# Fitting a nanobody to a helical surface of ComFB

The competence protein ComFB from Piscirickettsiaceae poses a problem of mixed chemistry. The site, mostly helical with a few loop residues, sets aromatic rings and a leucine among hydroxyls, amides and charged groups. A binder has to cover the greasy parts while giving any polar group it buries a partner to replace water.

Our binder is a 120-residue nanobody, and each mutant is made from the best design so far and judged against it. All structures and effects come from computation, with no experiment behind them.

The target sequence, possibly one domain of the protein: MAMDTVHNYYERLIFNEIKEKYGDNIDENQAADMACIALNRIAPRYIRYDIDMSFYMSTDEHWEIQKRVTKAVKKAYKKVKD

The starting nanobody: QVKLQQSGGGLVQPGGSLRLSCAASESLSSALAMGWYRQAPGNQRELVATINKPGVIKYADSVKGRFTISRDNAKNTVYLQMNNLEPGDTAVYYCNLVYLNSDYVPVFYWGQGTQVTVSS

A model of the two together, with the target as the first chain:
């Protein structure tokens, strides 16, 4: 269904950051909690296709988004380890 | 794993020119974006110039009309032509390339840095 393509651009970035940076230190429930916390810290950007955003972004725009993701996931990790 | 090798910096007098090069180990046509940044001592790294996937170019206001970003896909090399250099252009210059990984997540690659010094 076309509606199934609607998503927040940050979802995949946040899920990847959690897995790559913290995956060895958390269980599945903690990863899900971290995803919720991190997603709620970043204003969402709803799109259907990631390339519609990523193709038009300059290096500084890509970098700024990654910094937001890194910070949000780091904060989320601290909360689940409290 | 993309590796970036920079070259072309050095010492130049005000009004002079330099051309920076950044050779990538992967195809530039696959990159989402590419750009040049600079960092002077005591300052944050700042954008100088960038090209996105469609080829739209953006420059920092301080370098417009003096600097030109370009690419040569056959050589997998990004260039920064710097003309009419000023002492305020003195910095370490870094190239940056952004690629998608197999999970469609942007990954950032940085060159090692090239010193540019503009002094009389």
């Amino acid at each position: 269904m076309a509606m199934d393509t609607v998503h927040n651009y940050y979802e995949r970035l946040i899920f990847n950051e959690i897995k790559e940076k913290y995956g060895d230190n958390i269980d599945e429930n903690q990863a899900a909690d971290m995803a919720c916390i991190a997603l709620n810290r970043i204003a969402p950007r709803y799109i259907r296709y990631d390339i519609d955003m990523s193709f038009y972004m300059s290096t500084d725009e890509h970098w700024e988004i990654q910094k937001r993701v890194t910070k949000a996931v780091k904060k989320a990790y601290k909360k689940v380890k409290d | 794993q993309v590796k970036l090798q920079q070259s072309g910096g050095g010492l130049v007098q005000p009004g002079g020119s330099l051309r920076l090069s950044c050779a990538a180990s992967e195809s530039l046509s696959s990159a989402l974006a590419m750009g040049w940044y600079r960092q002077a001592p005591g300052n944050q790294r700042e954008l100088v110039a960038t090209i996105n996937k469609p080829g739209v170019i953006k420059y920092a206001d301080s370098v417009k009309g003096r600097f030109t970003i370009s690419r040569d896909n056959a050589k997998n090399t990004v260039y920064l032509q710097m003309n009419n250099l000023e002492p305020g252009d003195t910095a370490v210059y870094y190239c940056n390339l952004v690629y998608l990984n197999s999970d469609y997540v942007p990954v950032f690659y940085w060159g090692q840095g090239t010193q540019v010094t503009v002094s009389s």

Numbering runs sequentially along each chain and follows no antibody scheme. Replacements always refer to the nanobody.

## CDR1 and CDR2 along the target's 54–60 stretch

G35Q is predicted to make binding much worse. In CDR1, G35 only grazes the target's T59, which is already hydrogen-bonded to the nanobody's Y37 and T50. The mutant cannot be placed reliably on the target, so I can only infer that a glutamine finds no room beside that arrangement.

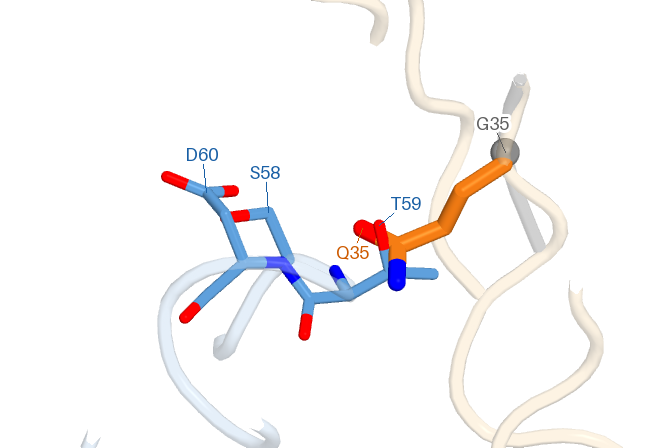
G35Q laid onto the earlier design's pose near the target's S58, T59 and D60, with the old side chain gray, the new one orange and target residues blue. Each close-up shows one of several predicted models, with close polar atoms joined by dashes; some don't hold up in repeat predictions, and the text doesn't count them.

The complex with the A33Q mutant is modelled as far less tight than the starting one. The methyl of A33, also in CDR1, rests against the target's S58 and T59, and with glutamine there is again no trustworthy pose. A long polar side chain probably cannot fit where a methyl already reaches the target.

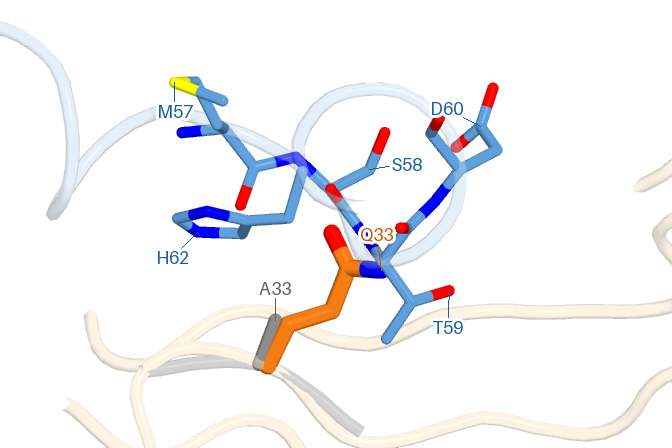
A33Q laid onto the earlier design's pose, with the target's M57, S58, T59, D60 and H62.

N52P is expected to weaken binding. This CDR2 asparagine lies against the target's Y56 and hydrogen-bonds to its backbone. The proline mutant has no dependable pose, but proline cannot donate a hydrogen bond and it constrains the loop, either of which could matter.

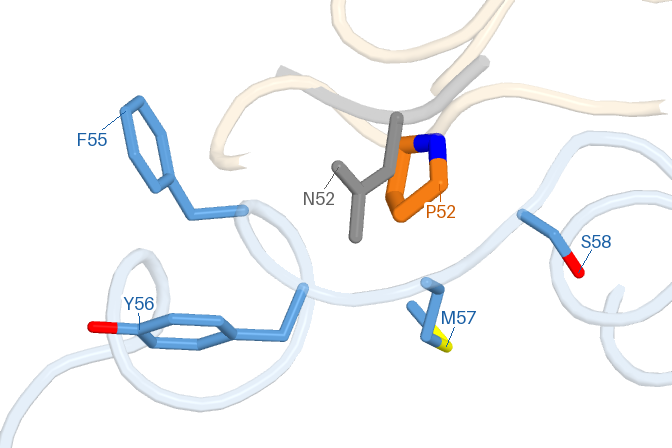
N52P with the target's F55, Y56, M57 and S58.

For N52R, computed binding deteriorates sharply, and the model again fails to settle on a complex. Arginine has donors to spare, but they sit at the end of a long, charged chain. Reaching the backbone of the target's Y56 seems to call for asparagine's short length as well as its polarity.

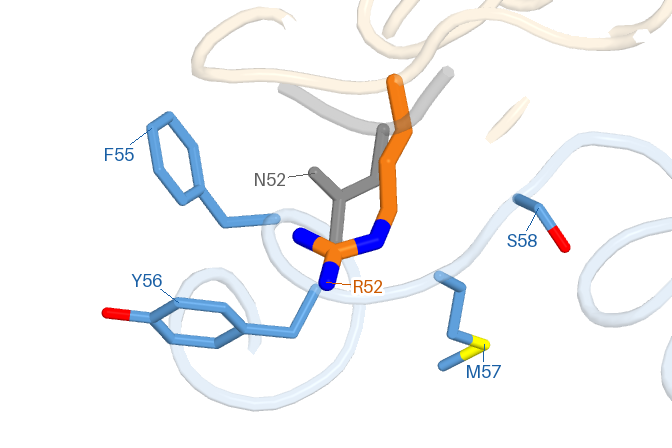
N52R with the target's F55, Y56, M57 and S58.

Predicted affinity goes up with L32I. Leucine and isoleucine at this CDR1 position meet the same target residues, S54, F55 and H62, while the nanobody's Y104 picks up contacts with the target's D50 and I51. Moving the branch closer to the backbone may seat the hydrocarbon better between the two rings, though the contacts don't establish that. I32 is carried forward.

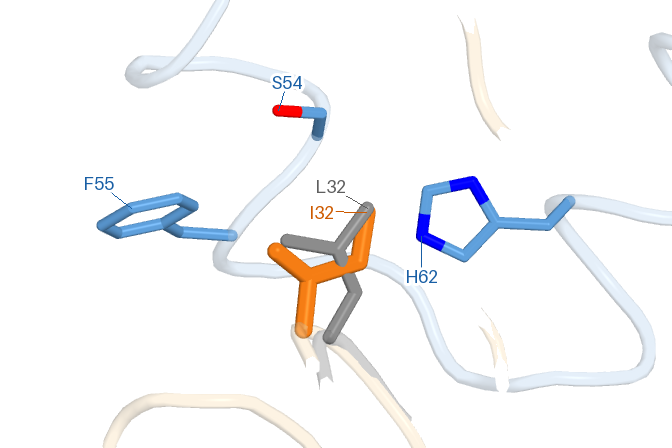
L32I with the target's S54, F55 and H62.

## The aromatic patches and their surroundings

With F108Y, predicted binding falls below that of the best design so far. F108, in CDR3, lies across the target's H62, W63 and Q66. Tyrosine adds a hydrogen bond to the H62 backbone but gives up W63. The nanobody's K58 also loses a hydrogen bond to the target's S58, and its V105 leaves the target's L13. The new bond apparently does not pay for accommodating the hydroxyl.

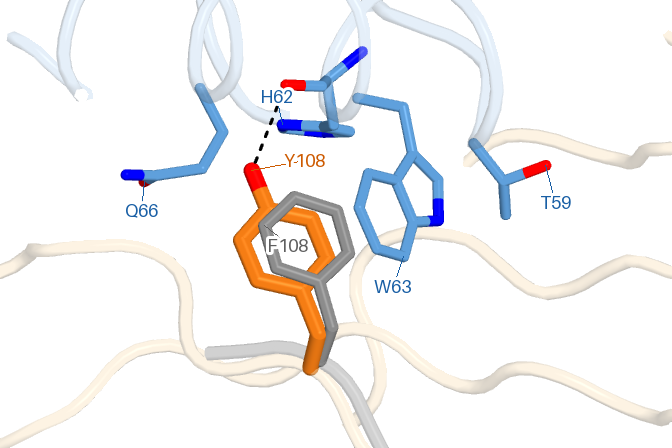
F108Y with the target's T59, H62, W63 and Q66.

The P54V mutant is predicted to form a tighter complex. In the current design this CDR2 proline leans against the target's Y56, and valine does the same, while the nanobody's Y104 loses its contact with the target's D50. The contacts don't explain the gain; perhaps valine keeps a nonpolar face on the ring while letting the loop relax. V54 joins I32 in the best design so far.

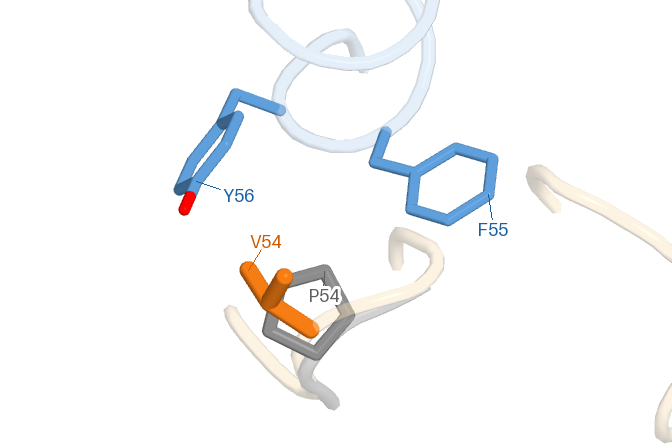
P54V with the target's F55 and Y56.

M34A should leave binding about where it is, according to the model. Both methionine and alanine at this CDR1 position only skim the target's T59, so the side chain seems to contribute little to the interface. The hydrogen bond from the nanobody's K58 to the target's S58 disappears without an evident penalty. M34 stays.

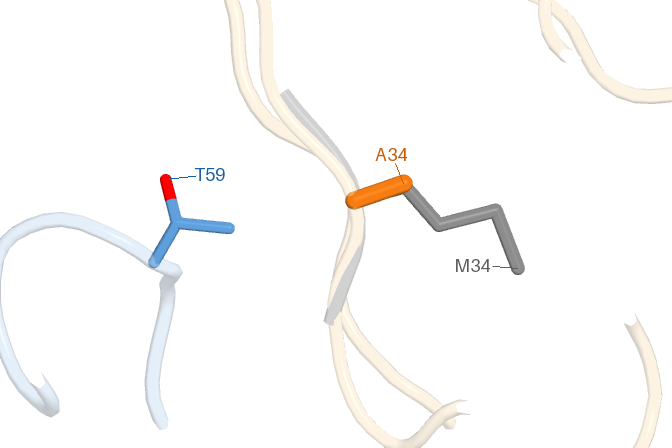
M34A with the target's T59.

On making N101L, modelled binding declines. N101, in CDR3, just reaches the target's N16, whereas leucine finds no lasting partner, and the nanobody's V105 loses touch with the target's R12. An amide is probably the better neighbor for another amide, and the change may also shift the loop.

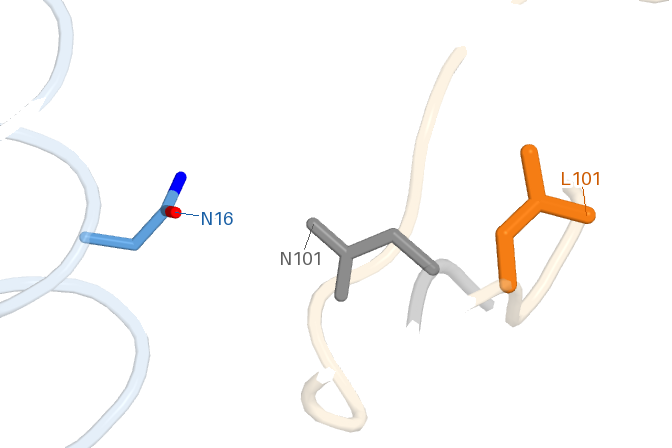
N101L with the target's N16.

Predicted affinity drops steeply when F108Y is made on the design that now carries V54. This time tyrosine keeps all three target contacts, H62, W63 and Q66, and again bonds to the H62 backbone. Losing W63 therefore cannot be the general explanation. The hydroxyl may cost more to bury or fit than its bond returns, although the contacts do not show why the penalty is so large.

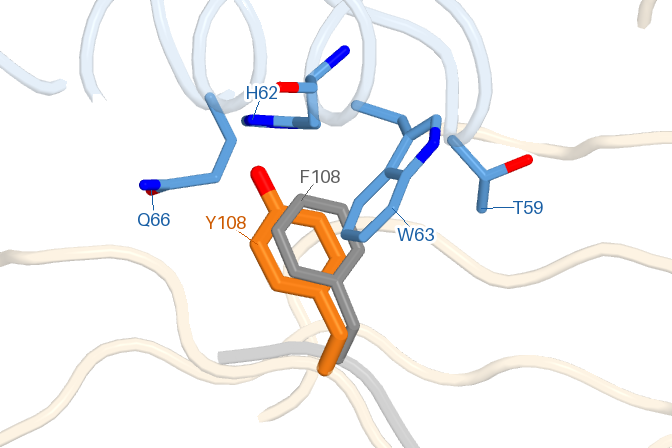
F108Y with the target's T59, H62, W63 and Q66.

With V54I, computed binding holds steady. Isoleucine sits against the target's Y56 just as valine does, and its extra carbon finds no new partner. Either branched side chain seems to cover the ring adequately, and V54 is retained.

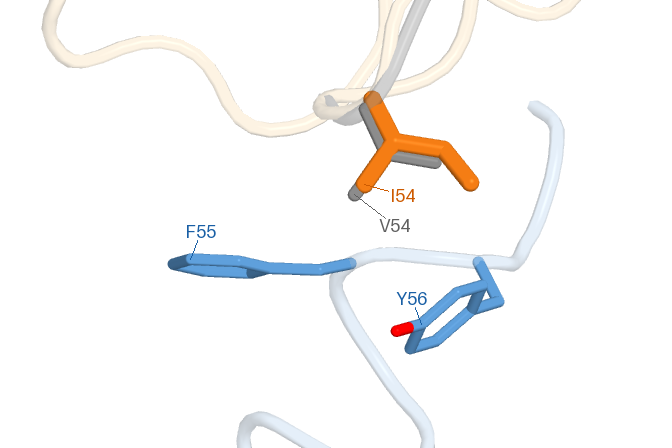
V54I with the target's F55 and Y56.

## The hydrogen bonds at the target's T59 and Y56

The A33S complex is predicted to be much weaker than that of the best design so far. Alanine now contacts only T59 on the target. Serine also touches S58 and hydrogen-bonds to both the side chain and backbone of T59, and the nanobody's N96 gains a bond to that threonine too. However, the nanobody's Y37 loses its bond to T59, and T50 loses its bonds to both side chain and backbone. My reading is that the new hydroxyl displaces a better network. Taken with glutamine, it suggests that this position tolerates little added size or polarity.

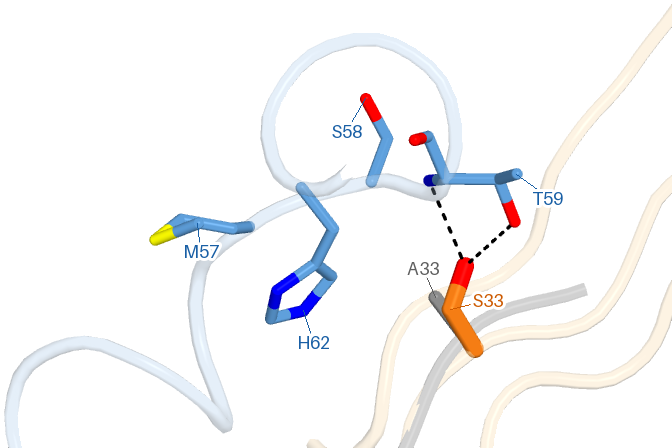
A33S with the target's M57, S58, T59 and H62.

N52G is expected to weaken binding greatly. Both the hydrogen bond and the packing with the target's Y56 vanish, and glycine merely brushes F55 and M57. The nanobody's V54 gains a backbone hydrogen bond and a contact with the target's F55, evidently without making up the loss. None of the three replacements can reproduce a short amide aimed at the Y56 backbone, which may be why all do poorly.

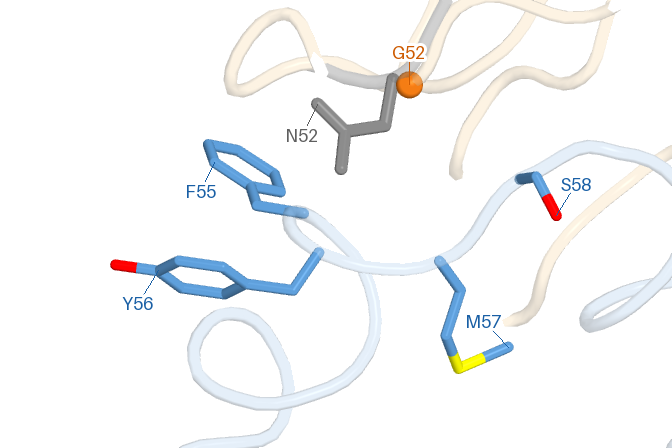
N52G with the target's F55, Y56, M57 and S58.

## CDR3 across the two helices

For F108R, predicted binding deteriorates severely. Phenylalanine covers the target's H62, W63 and Q66, while the arginine mutant yields no credible pose. Arginine can stack on aromatic rings, but here it would probably have to bury its charge. As with tyrosine, a polar tip seems poorly suited to this patch.

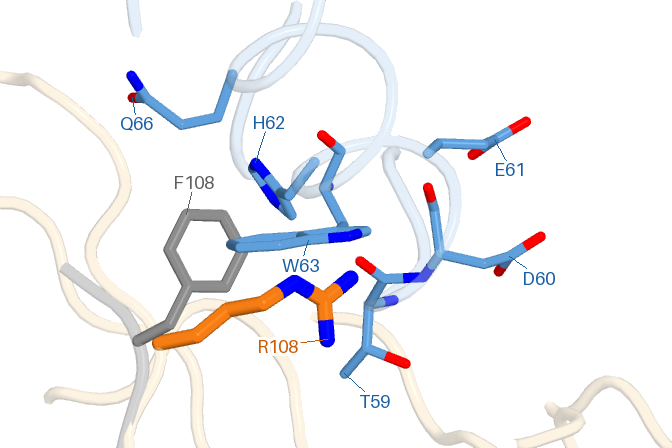
F108R laid onto the earlier design's pose, with the target's T59, D60, E61, H62, W63 and Q66.

Predicted affinity stays about the same with Y104F. With or without its hydroxyl, this CDR3 ring makes only glancing contact with the target's R12 and D50. The hydroxyl appears to do little for the interface, and Y104 remains.

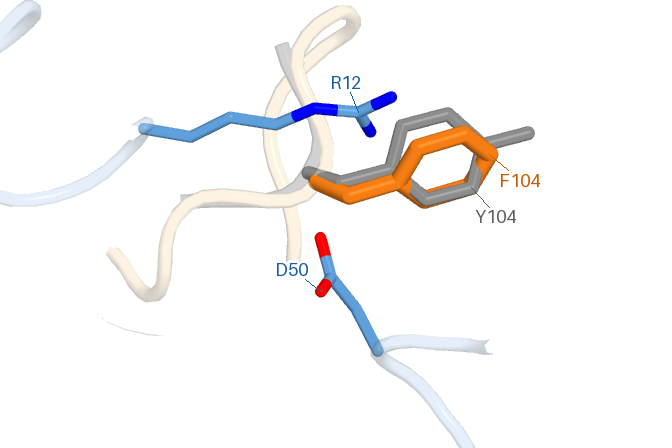
Y104F with the target's R12 and D50.

With F108L, modelled binding improves over the best design so far. Leucine keeps the contacts with the target's H62, W63 and Q66, and the nanobody's framework becomes more involved: Y37 now lies against D60 and W63, and R45 against W63. In exchange, the nanobody's V98 loses the target's T59, and P106 loses the target's L13. A smaller, still nonpolar side chain may let the framework close around the tryptophan. L108 is carried forward.

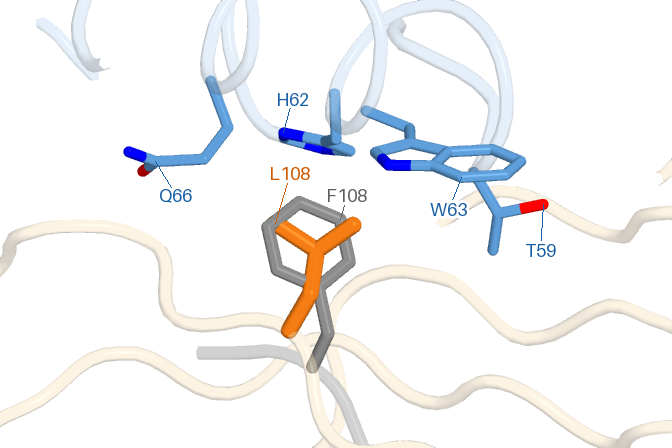
F108L with the target's T59, H62, W63 and Q66.

The D103N complex is computed to be about as tight as the best design so far. This CDR3 aspartate is only marginally in touch with the target's R12, and asparagine is equally marginal with R12 and N16. Without a salt bridge to lose, removing the charge seems to matter little. D103 is kept.

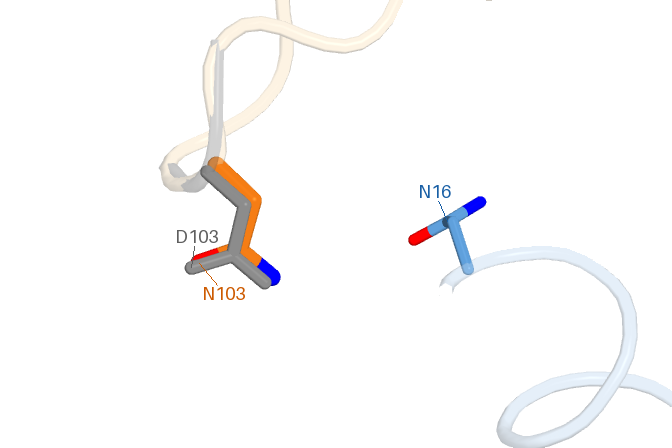
D103N with the target's N16.

V105N is expected to weaken binding. V105, in CDR3, nestles among the target's R12, L13 and N16, and asparagine keeps only N16. The backbones of the nanobody's D103 and Y104 gain hydrogen bonds to R12, but these apparently do not replace hydrocarbon contact with the leucine and, presumably, the arginine's aliphatic stem.

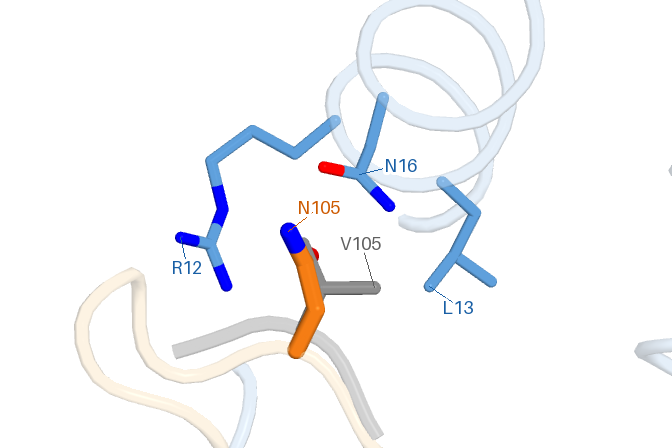
V105N with the target's R12, L13 and N16.

## What this surface asks of a binder

The best design overall is L32I/P54V/F108L, which has a confidently modelled interface and is predicted to bind far better than the start.

Its sequence: QVKLQQSGGGLVQPGGSLRLSCAASESLSSAIAMGWYRQAPGNQRELVATINKVGVIKYADSVKGRFTISRDNAKNTVYLQMNNLEPGDTAVYYCNLVYLNSDYVPVLYWGQGTQVTVSS

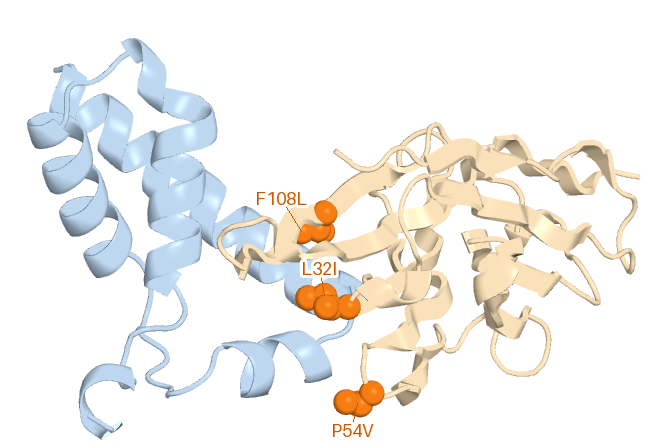
The whole final complex, with the target pale blue, the nanobody pale orange and the side chains that differ from the start as orange spheres.

The predictions favor a polar center left intact. The nanobody's Y37 and T50 hydrogen-bond to the target's T59, K58 forms a salt bridge with D60, and N52 and K53 hold the backbone of Y56 and F55. Of these only N52 is varied, and asparagine beats every alternative tried. Beside this network, the small A33 and G35 are preferred.

Around the center, the predictions favor modest, branched hydrocarbons: isoleucine at 32 against the target's F55 and H62, valine or isoleucine at 54 against Y56, leucine at 108 against H62 and W63, and valine at 105 against R12 and L13. Asparagine suits position 101, and in the final model it hydrogen-bonds to the target's N16. Positions 34, 103 and 104 tolerate the replacement tried at each.

The things to avoid are bulk near the target's T59, loss of the amide at 52, and polar groups at 33, 105 or 108. A new hydrogen bond is not enough on this surface, since A33S, F108Y and V105N each bring at least one and all are predicted to bind less well.